Reshaping a minibinder for the ribosomal silencing factor RsfS

The binder covers a patch of RsfS, the ribosomal silencing factor, where a face of beta strands meets a helical stretch rich in aromatic residues, with acidic loops alongside. This RsfS comes from Bacteroidota, and the binder is a helical miniprotein of 93 residues. All structures and binding effects here come from computation, not measurement.

Target sequence: MSTQVKVKRRSKLVAEELTDLIVDSIQEIKGKNIVKLDLRLLEDAPTDFFIICEGTSTTQVKGISDNIQRRLKETGLLASHVEGERNALWICLDYFTVVVHVFYPETRHFYELEDLWGDATITQYGSL

Starting binder sequence: MTILEKLKIRFSEEVWLVITTVLPMFKNPEKKYSRREERKRKKRILKFLRRQARKSDEENRKVILKLIKFFEETPASDLDYEAFEKFLEKLAQ

A model of the two together, with the target as the first chain:
């Protein structure tokens, strides 16, 4: 099998390549505690990947979200849904195969999404 | 602004955070779930809600218990974004 050929589409990005761009976009704004949950083996998962990170202020949470959206728009990709932008304690960006969660730190701790999806494969990323 | 964002001011911050953790599980109507997948999704939601009820003070716990009751009493095949949104509107009154 050639890598990726039978699943290539107009977007040019497969889900895992999209996660790389998203992680880079978060790192540009110095987002913290970045994790990727690979959900592809989970029967009840709504998508292929979650990316979870945090900003240290609601302003930074919004800035991380805005930068992700800007960078992905440059590749021709818009979120199908964006939720939570008003208070920026939690912002959800839905890119169909990848869903991004940008949290304020107390909000992240309260939800414990990593634990809820603890049967996923987790990759931890460093800050730049 | 979504109807759920308008409902935010009617819930405490803690309850709103609980609601917004559950929402993403329903927001892609184009993803079709098997009956087994719907039941697993419901089970995961209830696991989360029960955990949060144990963490919550008495006032917020009362609201979270109503969320739990809604999910317990609603068959997995009847759980969708519209059903949950209507329940939240009623709960907020």
């Amino acid at each position: 099998m050639s890598t990726q050929v039978k699943v290539k589409r107009r977007s040019k990005l497969v889900a895992e390549e999209l996660t790389d761009l998203i992680v880079d976009s978060i790192q540009e704004i110095k987002g913290k505690n970045i994790v990727k949950l690979d959900l592809r083996l989970l029967e009840d998962a709504p998508t292929d990947f979650f990316i979870i990170c945090e900003g240290t202020s609601t302003t930074q949470v919004k800035g991380i979200s805005d930068n992700i959206q800007r960078r992905l728009k440059e590749t021709g990709l818009l979120a199908s849904h964006v939720e939570g932008e008003r208070n920026a304690l939690w912002i959800c960006l839905d890119y169909f195969t990848v869903v991004v969660h940008v949290f304020y730190p107390e909000t992240r701790h309260f939800y414990e999404l990593e634990d809820l999806w603890g049967d996923a494969t987790i990759t931890q990323y460093g800050s730049l | 602004m979504t109807i759920l964002e308008k409902l935010k001011i009617r819930f405490s911050e803690e309850v709103w955070l609980v609601i917004t953790t559950v929402l993403p599980m329903f927001k892609n109507p184009e993803k079709k779930y098997s009956r087994r997948e719907e039941r697993k999704r419901k089970k995961r939601i209830l696991k989360f809600l029960r955990r949060q009820a144990r963490k919550s003070d008495e006032e917020n716990r009362k609201v979270i218990l109503k969320l739990i009751k809604f999910f317990e009493e609603t068959p997995a095949s009847d759980l969708d974004y519209e059903a949950f949104e209507k329940f939240l509107e009623k709960l907020a009154q």

Each round applies mutations to the parent sequence, meaning the best design so far. Residues belong to the binder unless identified as the target's.

Is predicted binding worse or better with L23N/K27D/E37Y? Worse. In the parent sequence, L23 in helix 2 has no stable contact, K27 grazes target D94, and E37 in helix 3 rests against target E43. The variant cannot be placed reliably, so its contacts are unknown, though an aspartate at position 27 might repel target D94.

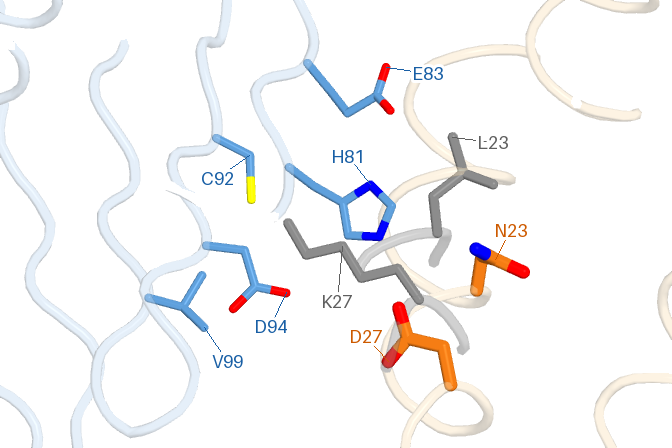
K27D and L23N are shown with target H81, E83, C92, D94 and V99, with old side chains in gray, new ones in orange and target residues in blue. Throughout, dashed lines are the polar contacts of just the one model drawn; only those that persist from model to model count as bonds in the text.

Does modelled binding survive T2S/T20F/R51K intact? Yes, intact, but without a gain the parent sequence stays. Where T20 only brushes target W90, F20 lies against target E83, W90 and C92. K51 keeps the salt bridges to target E112 and D115 but loses arginine's hydrogen bond to the backbone of target Y111. Position 2 stays out of contact. Gains and losses may cancel.

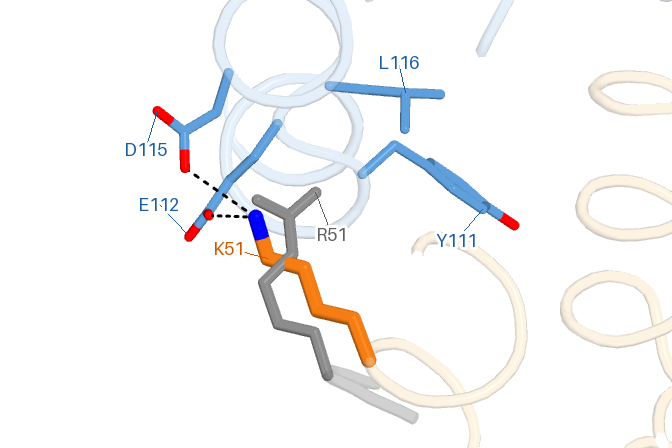
R51K is shown with target Y111, E112, D115 and L116.

How does E13L/K40R stack up against the parent sequence on predicted binding? Behind it. Beforehand, E13 in helix 2 has no steady partner and K40 in helix 3 leans on target D44. No dependable complex emerges for the variant, and the old contacts do not explain the loss.

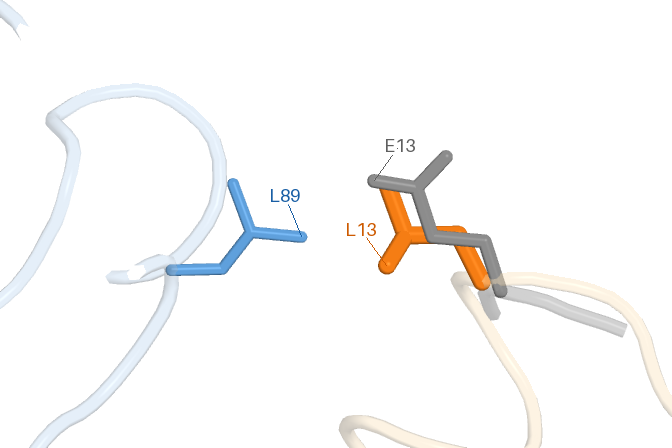
E13L is shown near target L89, with the variant laid onto the earlier design's pose.

Is binding expected to be worse or better with E13D/L17A/K40Y? Far worse. L17 in helix 2 sits against target Y111, and alanine is probably too short to reach that ring. K40Y also removes a positive charge beside target D44, while E13 has no contact to lose. The variant's placement is uncertain, so these reasons are inferences.

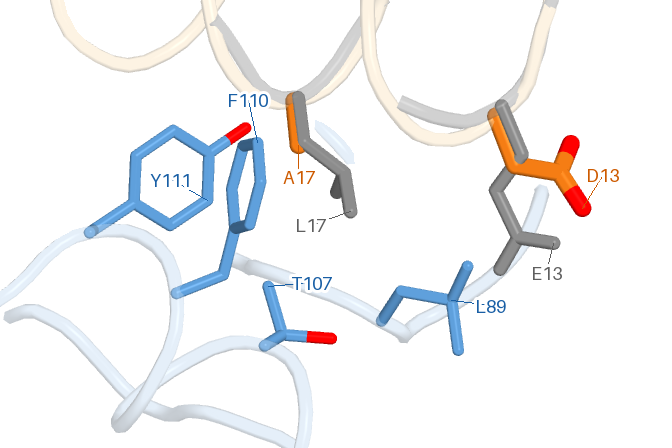
L17A and E13D are overlaid on the earlier design's pose, with target L89, F110 and Y111.

Does computed binding survive E30D/R44A intact? No, it weakens. E30 is a loop residue without a steady contact, but R44 in helix 3 forms salt bridges with target D44 and D119, hydrogen bonds to the backbone of target L116, and lies against target L116 and W117. Alanine offers neither the charge nor the reach, making it the likelier cause, although the variant has no trustworthy model.

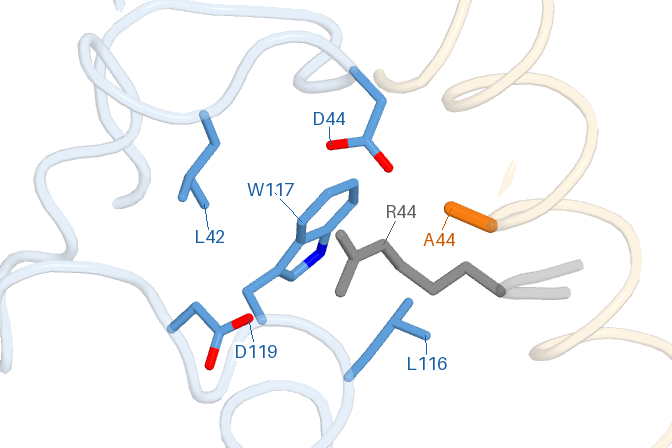
R44A is shown with target L42, D44, L116, W117 and D119.

How does L17W/P24L compare with the parent sequence on predicted binding? Far ahead, and both mutations are carried forward. Where L17 meets only target Y111, W17 also spreads over target E83, G84, W90 and C92. L24 trades proline's faint touch on target P46 for contact with target C92, and K27 now reaches target V99 and the backbone of target F96. The broad indole plausibly suits the strand face, and removing a proline may steady helix 2, but their shares cannot be separated.

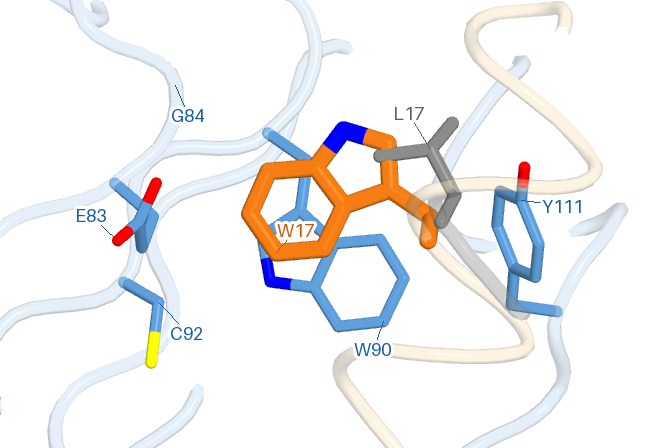
L17W is shown with target E83, G84, W90, C92 and Y111, with the old binder laid onto the new pose.

Is modelled binding worse or better with E14V/K40N/R51N? Much worse. V14 still touches target F110 but lacks the bond from its backbone to target Y111, and N40 loses a salt bridge to target E43. N51 gives up the salt bridge to target D115 and the bonds to the backbone of target Y111 and E112. W17 also covers less of the target. Removing positive charges beside an acidic surface is a plausible cause.

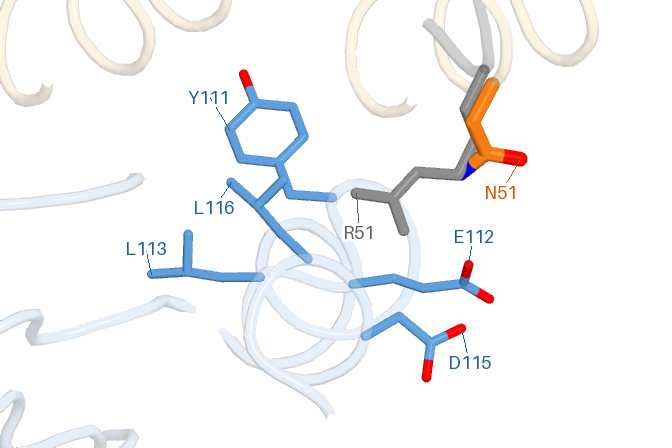
R51N is shown with target Y111, E112 and D115.

Is binding predicted to survive N28W/K31E/R44F intact? No, it weakens sharply. In the parent sequence's loop, N28 skims target P46 and K31 bonds to the backbone of target A45. The variant finds no convincing position, but phenylalanine cannot reproduce the salt bridges of R44, and E31 would bring negative charge toward an acidic target loop.

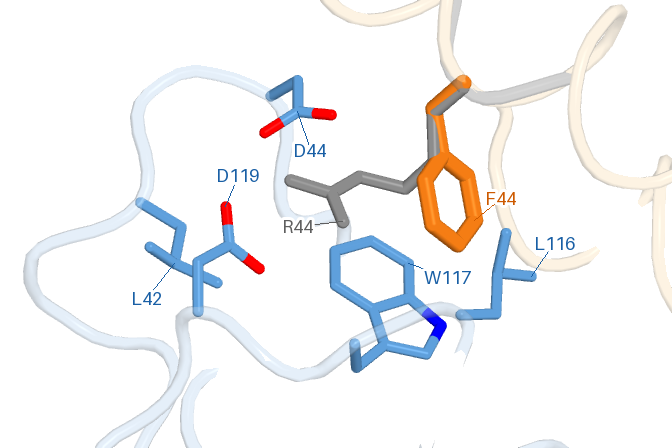
R44F is overlaid on the earlier design's pose, with target D44, L116, W117 and D119.

How does K8A/E14L stack up against the parent sequence on computed binding? Far behind it. A8 in helix 1 loses a salt bridge to target E83. L14 lies against target F110 and Y111, but its backbone no longer bonds to that tyrosine. Packing of E13 on target N87 and of W17 on target C92 also disappears, suggesting that helix 2 sits less well.

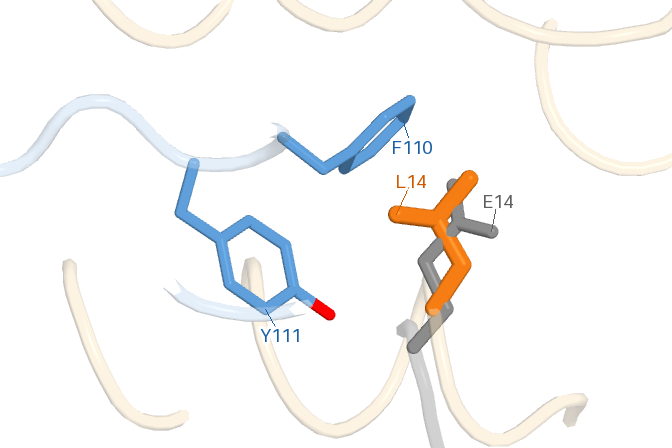
E14L is shown with target F110 and Y111.

Is predicted binding worse or better with K27E/R44I? Far worse. In the parent sequence, K27 pairs with target D94, bonds to the backbone of target F96, and runs along target P46 and V99. Glutamate reverses its charge, while isoleucine cannot make the polar contacts of R44. Either could be costly, and the variant's bound arrangement is unresolved.

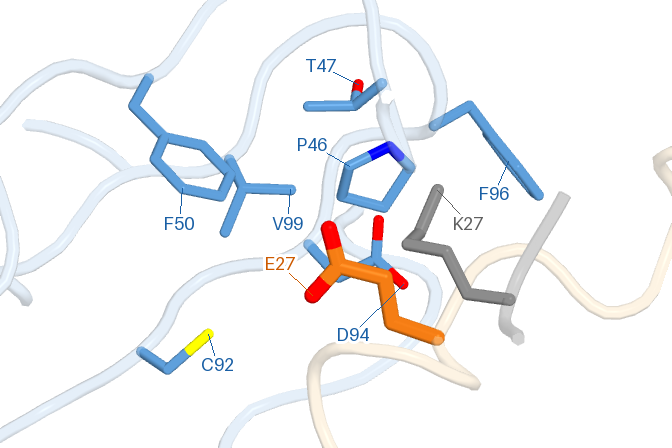
K27E is shown with target P46, D94, F96 and V99.

Does modelled binding come through E13R/W17F/K27F intact? No, it falls steeply. The mutations replace a glutamate that hydrogen bonds to target N87, shrink the ring spanning target W90 and Y111, and remove the charge that pairs with target D94. Without a reliable model of the variant, none can be singled out.

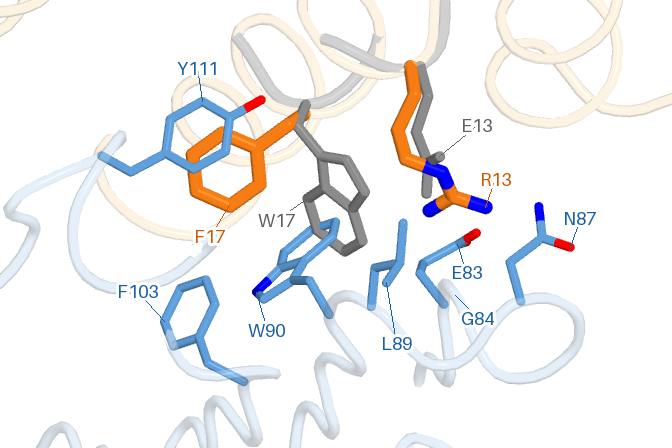
W17F and E13R are shown with target E83, N87, W90 and Y111.

Where does L24E/R44Q stand against the parent sequence on expected binding? Far behind it. E24 loses leucine's contact with target C92 and only grazes target P46, F50 and H101, a rather nonpolar setting for a carboxylate. Q44 scarcely reaches target D44 and L116. K40 picks up a salt bridge to target D119, which apparently does not compensate.

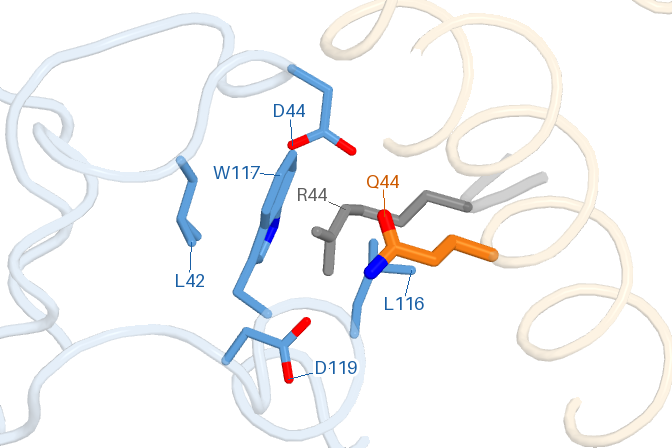
R44Q is shown with target D44, L116, W117 and D119.

Is computed binding worse or better with R36Q/E37D/Q52E? Worse. In helix 3, Q36 loses the salt bridge to target E43, and D37 puts a like charge close to that same glutamate. E52 keeps only a faint version of glutamine's contact with target Y111, and some helix 2 contacts lapse. Every mutation here makes the binder more negative, which probably suits this acidic patch poorly.

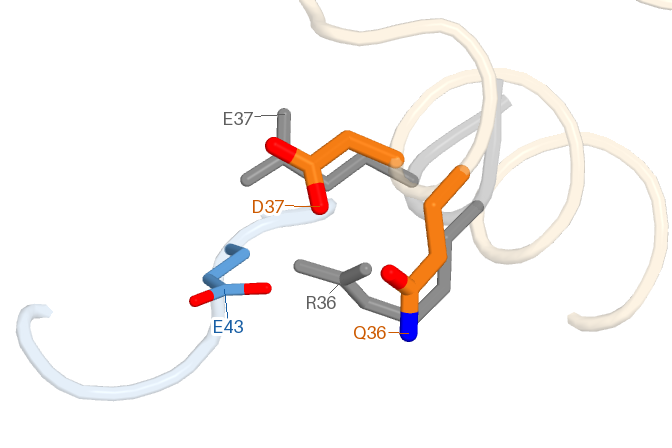
E37D and R36Q are shown with target E43.

Does predicted binding survive K8G/E14D/N28Q intact? Yes, intact, and the parent sequence stays. G8 loses the salt bridge to target E83. D14 leaves target F110 but keeps its backbone bond to target Y111 and adds a side-chain bond to it. Q28 turns a faint touch on target P46 into packing and a bond to its backbone, while K31 lets go of target A45. K8 thus seems dispensable, which casts suspicion on E14L in the K8A/E14L round.

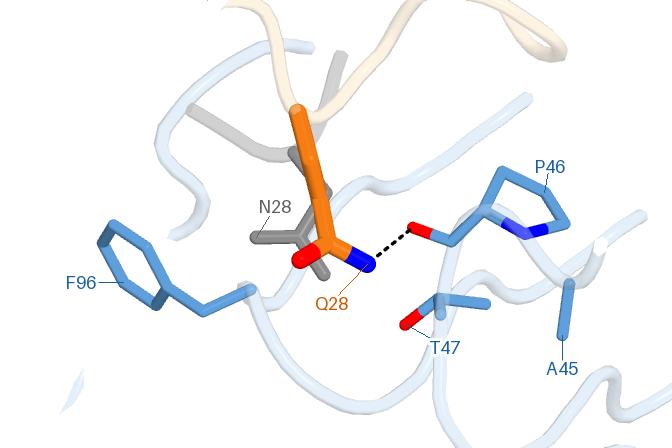
N28Q is shown with target A45, P46, T47 and F96.

How does K31Y/R36H/R51F stack up against the parent sequence on modelled binding? Behind it. Y31 loses the bond to the backbone of target A45, and H36 holds target E43 by a hydrogen bond instead of a salt bridge. F51 still touches target E112 but cannot pair with target D115 or bond to the neighboring target backbone. Lost positive charge may again be responsible.

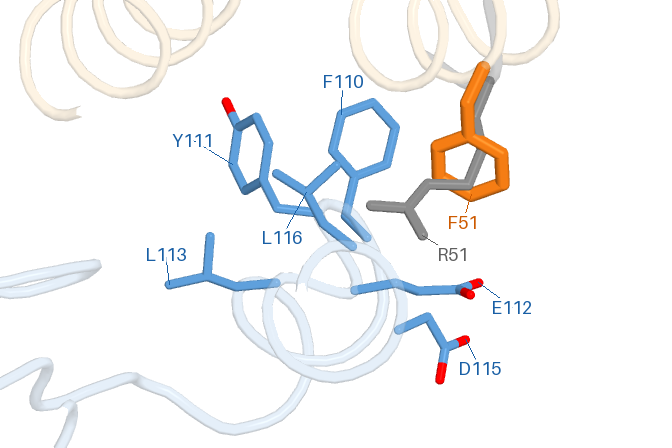
R51F is shown with target F110, Y111, E112 and D115.

Is binding predicted to be worse or better with V18I/T20Y/Q52M? Better, and this variant becomes the parent sequence. T20 has no lasting contact, whereas Y20 lies against target E83 and C92. I18 grazes target Y111 as valine does, and M52 takes over glutamine's contact with that ring, while the backbone of E14 loses its bond to it. Wider aromatic coverage may help, but T20F brings no net gain in its earlier combination, so tyrosine cannot take sole credit.

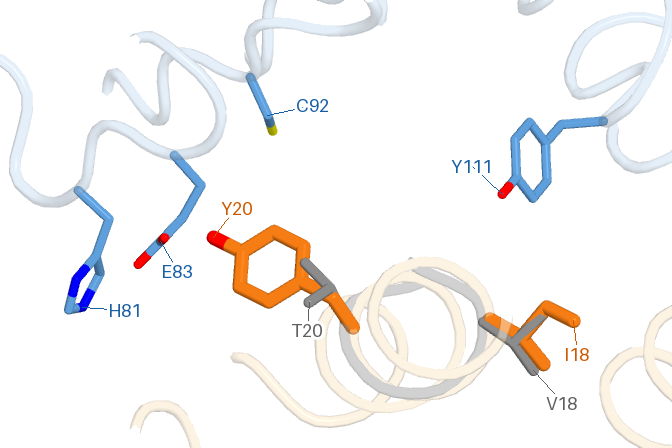
T20Y and V18I are shown with target H81, E83, C92 and Y111.

Does expected binding survive L24I/N28I/R44M intact? No, it weakens. I24 firms up a light contact with target P46, while I28 loses one and K31 releases target A45. M44 retains only the packing against target L116. Methionine resembles arginine's long stem but lacks its charged tip, suggesting that packing alone is not enough here.

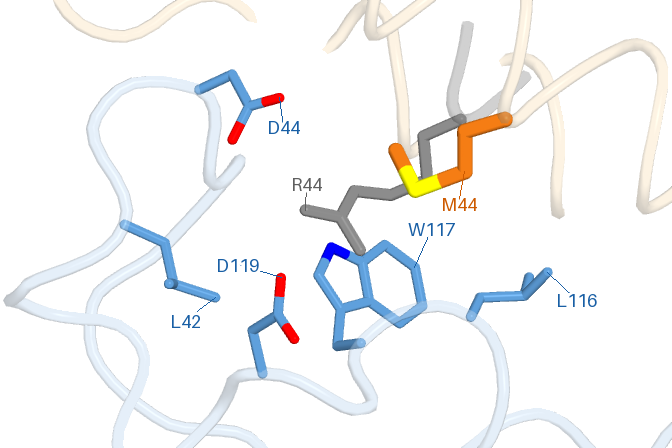
R44M is shown with target D44, L116, W117 and D119.

How does Y33L/R36K/E37A compare with the parent sequence on predicted binding? Roughly level, so it is not kept. L33 in the loop loses tyrosine's contact with target D44, K36 drops the salt bridge to target E43, and A37 still touches that glutamate. New hydrogen bonds from S34 to target E43 and a salt bridge from K47 to target D115 may make up the difference.

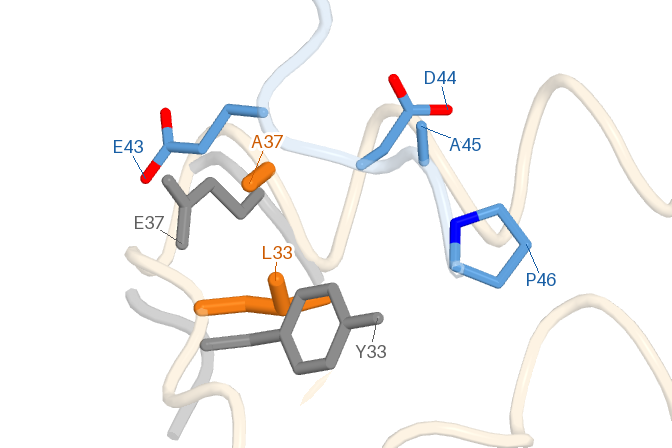
E37A and Y33L are shown with target E43, D44, A45 and P46.

Is computed binding worse or better with L24I/K40R? Neither; it is about unchanged, and the parent sequence stays. I24 settles against target F50 in place of leucine's glancing contacts. R40 keeps lysine's contact with target D44 and adds salt bridges to target D44 and D119, to no evident benefit. Their tolerance here points toward E13L and R44M in the earlier rounds that include these mutations, though the backgrounds differ.

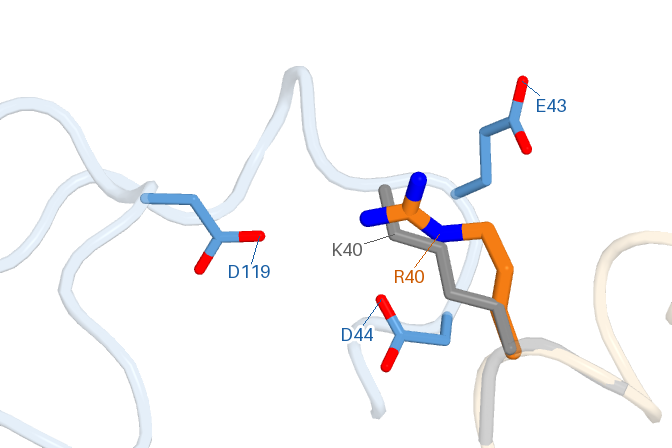
K40R is shown with target E43, D44 and D119.

The best design overall carries L17W/P24L and V18I/T20Y/Q52M. It is predicted to bind far better than the start, and its interface is modelled with confidence.

Final binder sequence: MTILEKLKIRFSEEVWWIIYTVLLMFKNPEKKYSRREERKRKKRILKFLRRMARKSDEENRKVILKLIKFFEETPASDLDYEAFEKFLEKLAQ

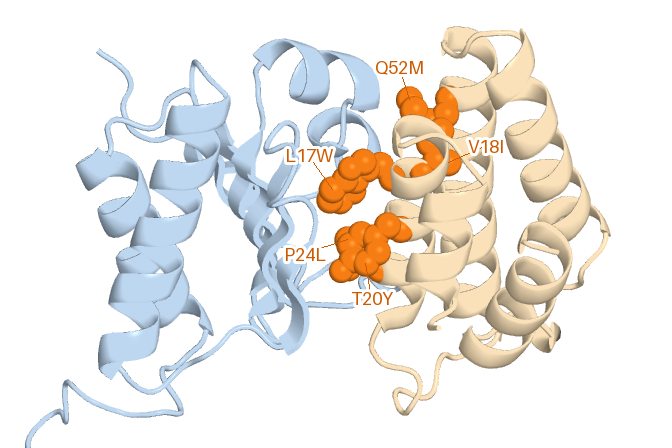
The whole final complex is shown with the target in pale blue, the binder in pale orange and the side chains that differ from the start as orange spheres.

What, then, does this target want from a binder? Along helix 2, the predictions favor large aromatic side chains over the target's strand face, with W17 reaching from target E83 to Y111 and Y20 alongside. They favor leucine or isoleucine at position 24 and a lysine at 27 to meet target D94. Position 14 fares better in variants with glutamate or aspartate than in those with valine or leucine.

Along helix 3, they favor long, positively charged side chains that can also bond to the target's backbone. R44 links target D44, D119, L116 and W117, and every variant replacing it falls behind, although each carries other mutations too. Position 51 suits arginine or lysine near target E112 and D115, while positions 8, 33, 36 and 37 allow some change. The predictions argue against shrinking residue 17, neutralizing residues 27, 44 or 51, and adding negative charge opposite the target's acidic residues.